Side-chain changes in a minibinder against a RelE/ParE family toxin

The target was a type II toxin-antitoxin system RelE/ParE family toxin from Actinomycetes.

Target sequence, possibly one domain of the protein: MTFRLVFTRSAHEEYDRAIDWYLAEAPHEVERFIATFDTTVEAIRERPLLPRFVYRELRNMKTEVFPYHLWYRVFEDVGLIEVVAVLHGAQDWSHLERR

Starting binder sequence: MNREEIKEKLEEARSNADSNEEFAEYAKEFLSELLEEYDMPANLVPLRSGKVYFAHYRKDESGETLEYIAKKVAPPDEIIDYAADVVAEAIEER

In silico complex, binder last:
């Protein structure tokens, strides 16, 4: 079964900001970052319940190579995954409070 | 606007661009204007390899979430063909 996966506005903006940061600071890494991010999204889509709850109802998966975490929740009854945050590993989890 | 018209506009953007960065900018401007009324934004990111990352999204009715409709990393010629196809299809489905 394939879940439908969406991004909240905040998560989308955080991903865009990450891409913009790499474009400015490490442009040779952007293509790899995008590919790795996409791989992480597909891993979540394939097995959304495998990562356990980490903070409230949120689950977490880290990108390979890059220090970004995708935070998401799963609505099993409607087959929906909602990515609520895309955060650098050094960022405080307080960013998740209003997600 | 149909697929062929979209493709022609994207080819125009490429023809007018002096760099991959300008192509991505011009193409993004055109697609943003075209897609504004459909709530289906698009993004193009120029890559150092000379390729472009193209992404196409659908916003929900509230504007609170986005779903990726299509994604591709490819040289500009392939992106033009791909984007014309998927954007035209997405518009027809609305």
């Amino acid at each position: 079964m394939t879940f439908r996966l969406v991004f909240t506005r905040s998560a989308h903006e955080e991903y865009d900001r990450a891409i913009d940061w790499y474009l400015a600071e490490a442009p040779h890494e952007v293509e790899r970052f995008i590919a790795t991010f996409d791989t992480t999204v597909e891993a979540i889509r394939e097995r959304p319940l495998l990562p356990r709850f980490v903070y409230r109802e949120l689950r977490n998966m880290k990108t390979e190579v890059f220090p970004y975490h995708l935070w998401y929740r799963v609505f099993e009854d409607v087959g929906l995954i909602e990515v609520v945050a895309v955060l650098h590993g050094a960022q405080d989890w307080s960013h998740l409070e209003r997600r | 606007m149909n697929r062929e018209e979209i493709k022609e506009k994207l080819e125009e953007a490429r023809s007018n661009a002096d760099s991959n960065e300008e192509f991505a900018e011009y193409a993004k401007e055109f697609l943003s204007e075209l897609l504004e009324e459909y709530d289906m934004p698009a993004n193009l990111v120029p890559l150092r390899s000379g390729k472009v990352y193209f992404a196409h999204y659908r916003k929900d009715e509230s504007g609170e979430t986005l779903e990726y409709i299509a994604k591709k990393v490819a040289p500009p010629d392939e992106i033009i063909d791909y984007a014309a196809d998927v954007v035209a299809e997405a518009i027809e489905e609305r």

All structures and effects on binding were computed rather than measured, and may be mistaken.

The first design carried Y57H/E67D. In the starting binder, Tyr57 rested against target His12, while Glu67 formed a salt bridge with target Arg4 and touched Val6. The pair was expected to weaken binding greatly. No reliable pose emerged, so contacts could not explain the loss, and the starting binder remained the incumbent.

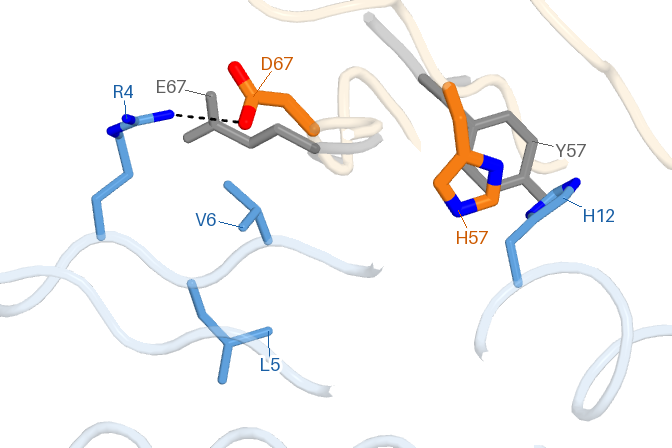
Y57H/E67D with target Arg4, Leu5, Val6 and His12, showing old side chains in gray, new ones in orange and target residues in blue. Only one of the repeated predictions is pictured each time, with dashes for its possible hydrogen bonds; the text counts only contacts that most of the models share.

T65P/L66E altered the binder's third strand, where Thr65 touched target Val6 and Phe7, and Leu66 lay against His12 while hydrogen bonding to Phe7, backbone to backbone. Predicted binding suffered severely. The binder adopted another pose, with both new residues only grazing target His28. Proline may have distorted the strand, and glutamate may have been a poor substitute for a nonpolar contact.

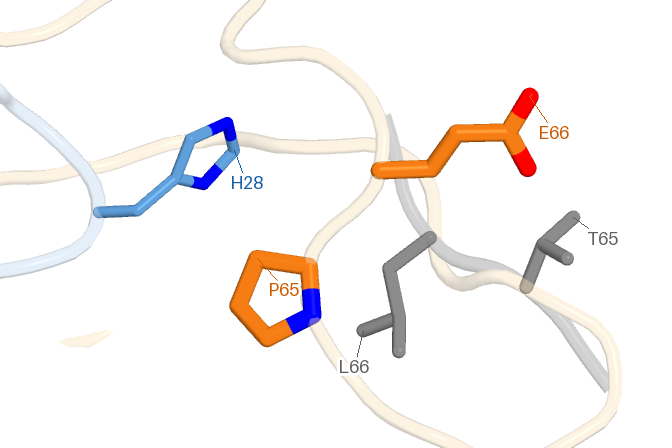
T65P/L66E with target His28, the old binder superimposed on the new pose.

N43E/Y53E replaced binder Asn43, which brushed target Asp16, and Tyr53, which leaned on target Ile34. Against the incumbent, this design was modelled as binding far more weakly. Glu43 hydrogen bonded to target His12 but sat near the negative Asp16, and Glu53 still reached Ile34. Binder Val45 and Pro46 gained contacts, whereas Lys51, Tyr68 and Val73 lost theirs. Charge repulsion and a carboxylate beside a hydrophobic residue were both plausible costs.

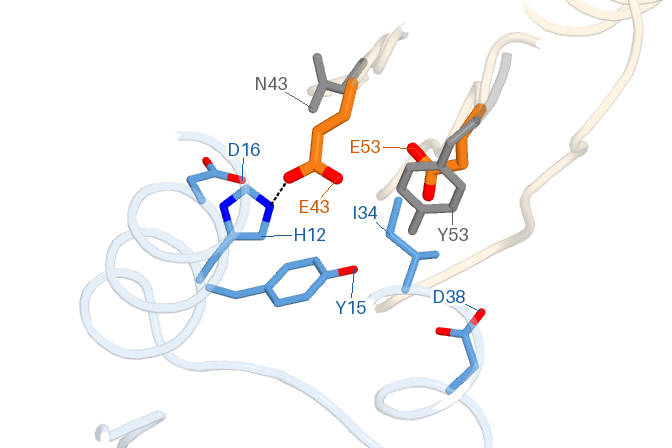
N43E/Y53E with target His12, Tyr15, Asp16, Ile34 and Asp38.

T65S/E67D trimmed two binder side chains: Thr65, on target Val6 and Phe7, and Glu67, on Arg4 and Val6. The design ranked below the incumbent in predicted binding. Ser65 hydrogen bonded to target Glu82 but left Phe7, and Asp67 kept the salt bridge but left Val6. Other contacts formed and broke, with the backbone bond from binder Glu64 to target Arg9 among the losses. The gains apparently did not repay looser packing along the strand.

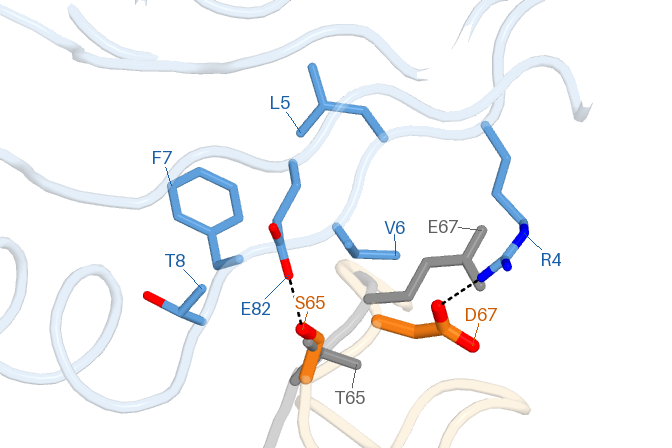
T65S/E67D with target Arg4, Leu5, Val6, Phe7, Thr8 and Glu82.

T65V/K71H removed the hydroxyl of binder Thr65, beside target Val6 and Phe7, and replaced Lys71, which lay against target Asp38 in a salt bridge. The computed verdict was a strong destabilization of binding. In a different pose, Val65 had no lasting target contact and His71 met target Leu23. Histidine, shorter and mostly neutral, probably could not stand in for lysine, although its effect was not isolated.

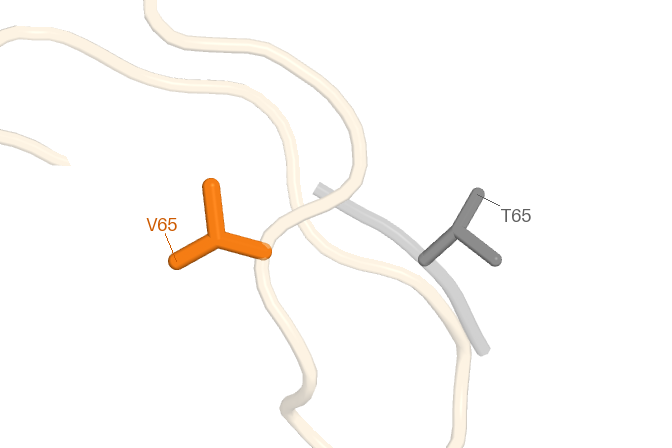
T65V, the old binder superimposed on the new pose, with no target residue near enough to draw.

K51V/K71L put hydrophobic residues in place of the binder lysines paired with target Glu31 and Asp38, respectively. In the model, this appeared to leave the binder much worse at binding. It could not be placed with confidence, perhaps because the two positive charges had helped orient it along the acidic side of the target helix.

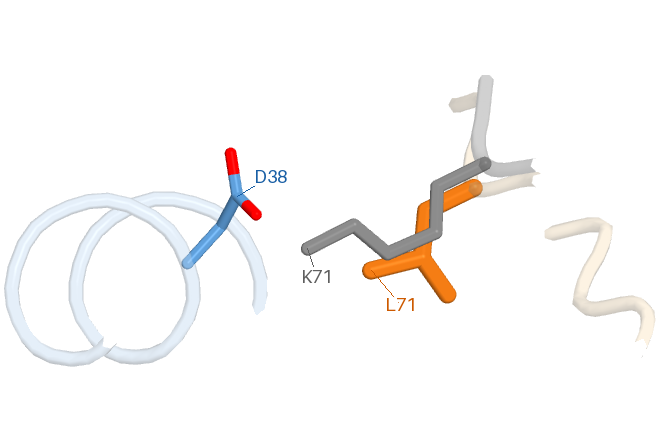
K71L with target Asp38.

E64P/L66R changed binder Glu64 and Leu66, whose backbones bonded to those of target Arg9 and Phe7, with the leucine also touching His12. The changes were expected to weaken binding. Both backbone bonds survived, and Arg66 lay against target His12 and Arg9. Repulsion between the two arginines was a likely cost, though the proline may have contributed.

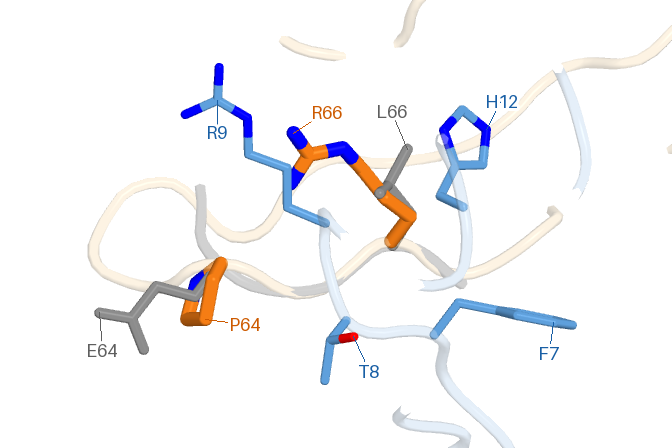
E64P/L66R with target Phe7, Thr8, Arg9 and His12.

K51M/E67K involved two salt bridges, from binder Lys51 to target Glu31 and from binder Glu67 to target Arg4. Here, computed binding suffered greatly. No dependable pose was found. In the incumbent's arrangement, methionine would have offered Glu31 no countercharge and lysine would have faced the positive Arg4, so lost charge complementarity was a reasonable inference.

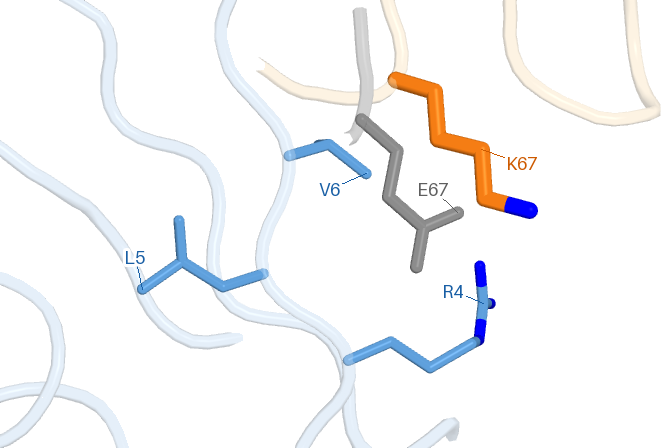
E67K with target Arg4, Leu5 and Val6.

N43Y/Y68H replaced binder Asn43, in slight contact with target Asp16, and Tyr68, which sat against target Phe7. Compared with the incumbent, the design was predicted to bind much more weakly. Tyr43 hydrogen bonded to Asp16, while His68 made no persistent contact. Lost packing around Phe7 may have mattered, but could not be separated from the added bulk at position 43.

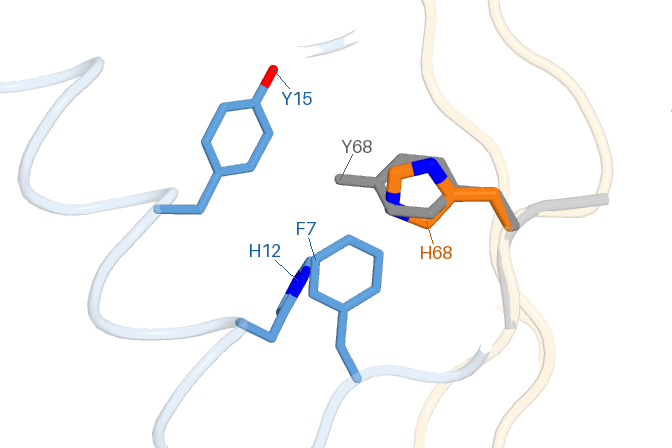
Y68H with target Phe7, His12 and Tyr15.

R48S/V73I altered binder Arg48, a loop residue resting on target Pro27, and Val73, which touched target Glu31. With these changes, the design ranked above the incumbent in predicted binding and replaced it. Ser48 only skimmed target Pro27 and His28, and Ile73 kept the Glu31 contact. Isoleucine may have filled the space better, or shedding a long, flexible arginine may have helped. Both changes were carried forward.

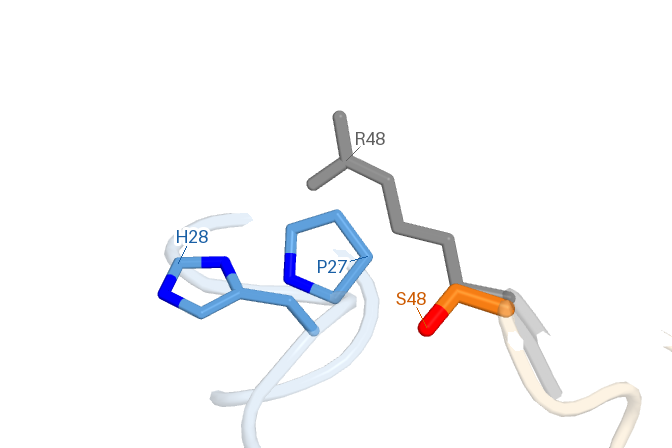
R48S with target Pro27 and His28.

L47N/L66E exchanged two binder leucines for polar residues. Leu47 had nestled against target Val30 and Glu31, and Leu66 against His12, with its backbone bonded to Phe7. The pair was computed to be strongly destabilizing for binding. No trustworthy pose resulted, which suggested that one or both sites needed a nonpolar side chain.

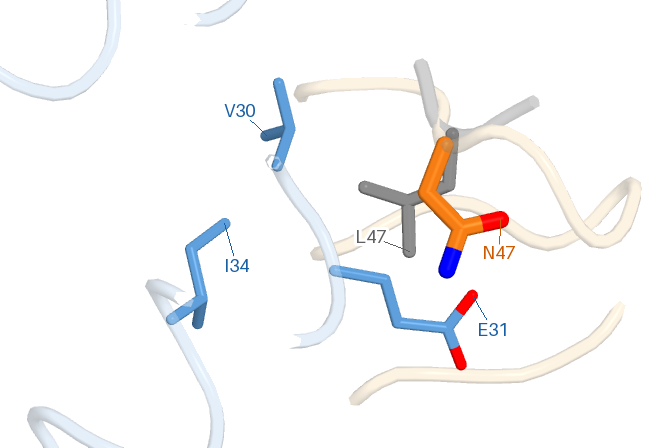
L47N with target Val30, Glu31 and Ile34, the variant superimposed on the earlier design's pose.

Y53F/K71L removed the hydroxyl of binder Tyr53, beside target Ile34, and the charge of Lys71, paired with target Asp38. The modelled binder appeared far worse at binding the target. Phe53 still met Ile34, but Leu71 scarcely reached Asp38. Binder Gly63 and Ile73 gained contacts, while binder Lys59 came near the like charge of target Arg9. The missing salt bridge was a plausible cause, though the hydroxyl could also have counted.

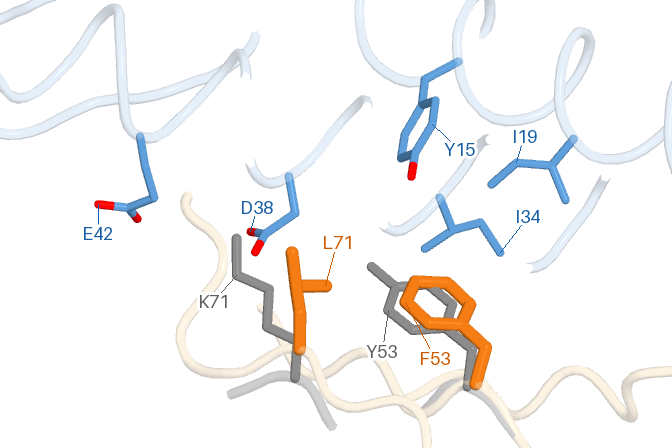
Y53F/K71L with target Tyr15, Ile19, Ile34, Asp38 and Glu42.

L47I/L66A kept both binder positions nonpolar, reshaping Leu47 at target Val30 and Glu31 and shortening Leu66 at target His12. This was expected to weaken binding. Ile47 retained both neighbors, and Ala66 kept the backbone bond to target Phe7 but no longer reached His12. Although binder Glu67 gained packing against target Arg4, the result suggested that side-chain bulk at position 66 was useful, without excluding a cost from isoleucine's branching.

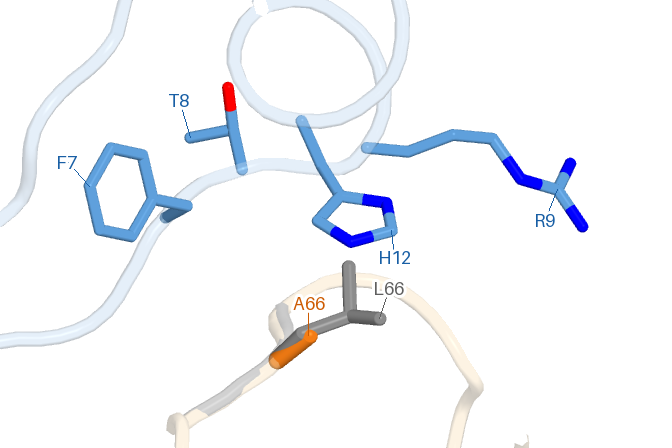
L66A with target Phe7, Thr8, Arg9 and His12.

Y57F/E67D made conservative changes to binder Tyr57, on target His12, and Glu67, on target Arg4 and Val6. Binding suffered in the prediction. All of those contacts persisted, and the backbone of binder Gly63 gained a hydrogen bond to target Arg9, so the contacts did not explain the decline.

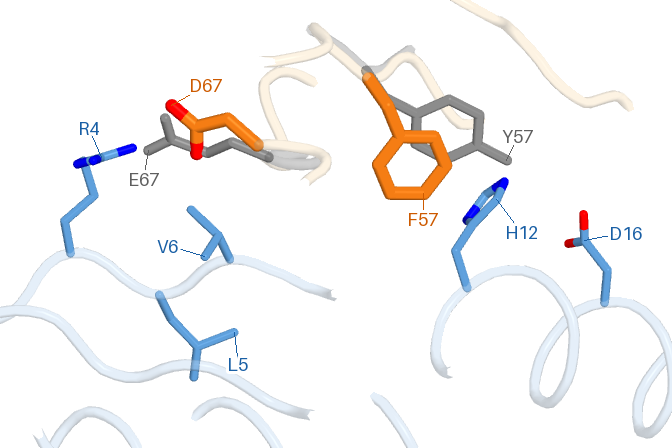
Y57F/E67D with target Arg4, Leu5, Val6, His12 and Asp16.

Y57Q/E67F revisited the same binder residues, the tyrosine beside target His12 and the glutamate bridging to Arg4. Set against the incumbent, this design was computed to bind far more weakly. Gln57 still touched His12 and Phe67 touched target Val6, but the salt bridge was gone. Nonpolar contact at position 67 probably could not replace the charge, and glutamine may have packed less well than a ring.

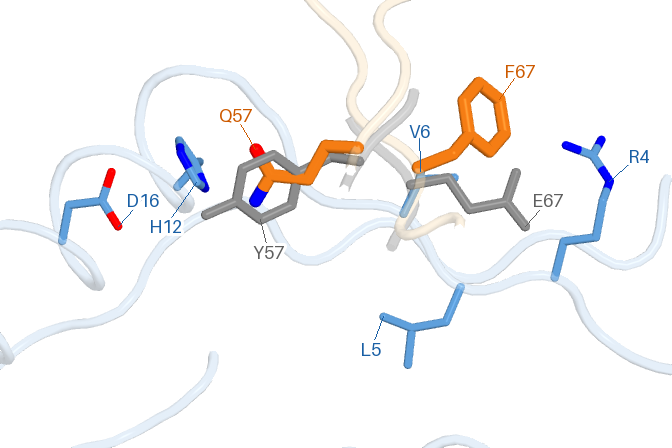
Y57Q/E67F with target Arg4, Leu5, Val6, His12 and Asp16.

H56V/V87I changed His56 in the binder's second strand and Val87 in its third helix, neither in regular contact with the target. The design ranked above the incumbent in predicted binding, and both changes were carried forward. The new residues made no sustained target contact either, leaving the gain unexplained at the interface. Valine suits strands and isoleucine adds hydrophobic bulk, so either might have steadied the binder's own fold.

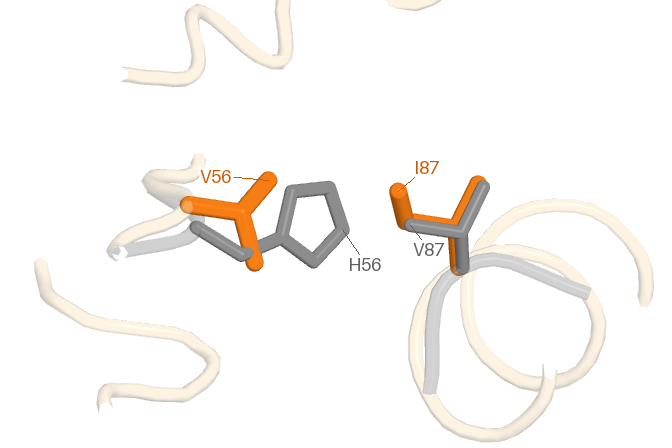
H56V/V87I, with no target residue near enough to draw.

P46D/K71L replaced binder Pro46, which grazed target Leu23, and Lys71, which in this incumbent lay against target Asp38. The predicted effect on binding was strongly destabilizing. Asp46 stayed at the fringe of Leu23, and Leu71 only brushed target Ile34. Binder Ile73 gained contact with Ile34, but Val45 lost target Ile19, and Leu47 and Ser49 lost target Glu31. Replacing the proline may have unsettled the first strand, compounding the loss at Asp38.

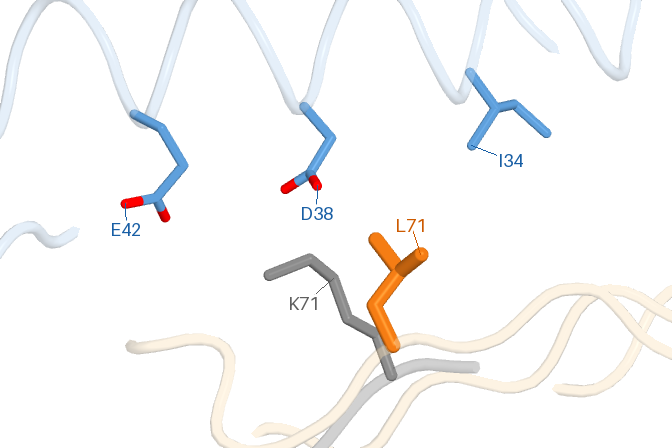
K71L with target Ile34, Asp38 and Glu42.

Y57M/Y68D replaced two binder tyrosines, Tyr57 on target His12 and Tyr68 on target Phe7. In the model, the binder appeared about as good at binding as before, and the incumbent was retained. Asp68 hardly touched Phe7, but Met57 reached both Phe7 and His12. The flexible methionine may have supplied the packing that Tyr68 gave up, a compensation not seen with N43Y/Y68H.

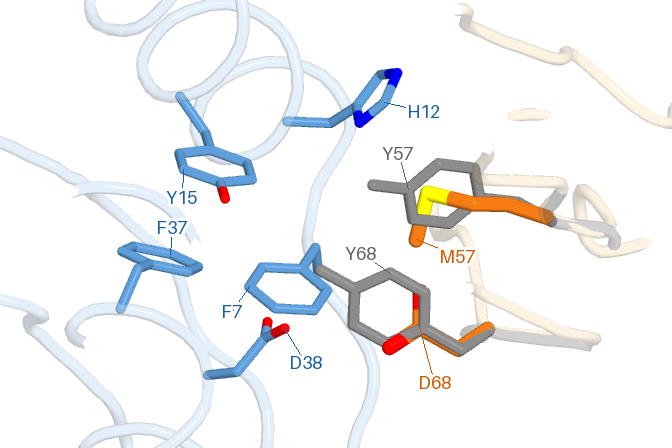
Y57M/Y68D with target Phe7, His12, Tyr15, Phe37 and Asp38.

N16D/E67D altered binder Asn16, a first-helix residue without stable target contact, and Glu67, the partner of target Arg4 and Val6. The pair was expected to weaken binding greatly. Binder Asp16 remained out of steady contact and Asp67 kept both interactions, so the contacts offered no explanation. Every design containing E67D fared worse, which cast suspicion on the shorter acid, but it was never tested alone.

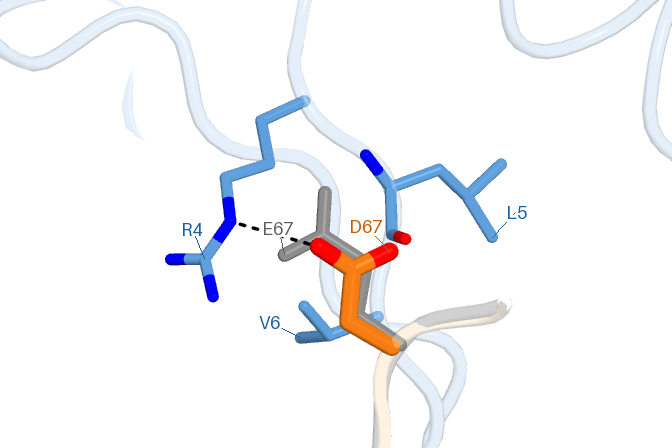
E67D with target Arg4, Leu5 and Val6.

The best design overall carried R48S/H56V/V73I/V87I. It ranked far above the starting binder in predicted binding, and its interface was modelled with confidence.

Final binder sequence: MNREEIKEKLEEARSNADSNEEFAEYAKEFLSELLEEYDMPANLVPLSSGKVYFAVYRKDESGETLEYIAKKIAPPDEIIDYAADVIAEAIEER

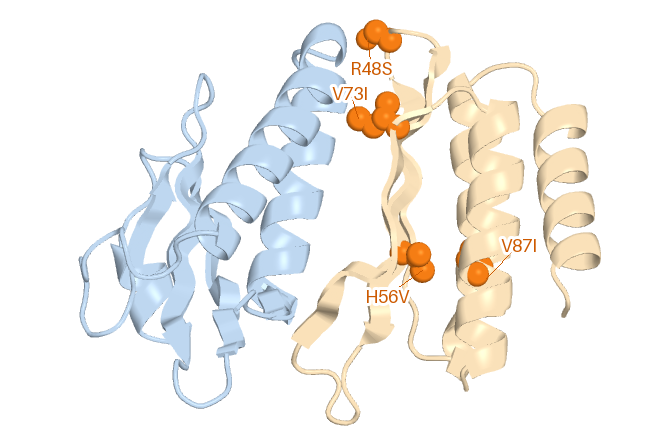
The whole final complex, with the target in pale blue, the binder in pale orange and side chains that differ from the start as orange spheres.

Taken together, the predictions favored a binder whose backbone at positions 63, 64 and 66 hydrogen bonded to target Arg9 and Phe7. Along that edge they favored threonine at 65 against target Val6, leucine at 66 against His12, and a full-length glutamate at 67 opposite Arg4. Target His12 and Phe7 appeared to want large packing partners, supplied by binder Tyr57 and Tyr68, although methionine at 57 with aspartate at 68 served about equally well.

Against the target helices, the favored binder placed Val45 on target Ile19 and Leu23, Leu47 on Val30 and Glu31, and Tyr53 on Ile34. It met target Glu31 with Ser49, Lys51 and Ile73, and target Asp38 with Lys71. Because changes came in pairs, these individual preferences remained inferences. The predictions disfavored designs that removed either lysine, put like charges near target Arg4, Arg9 or Asp16, made the interface leucines polar, or shortened the side chains at 65 to 67. They favored keeping those contacts while adjusting the interface rim and the supporting fold.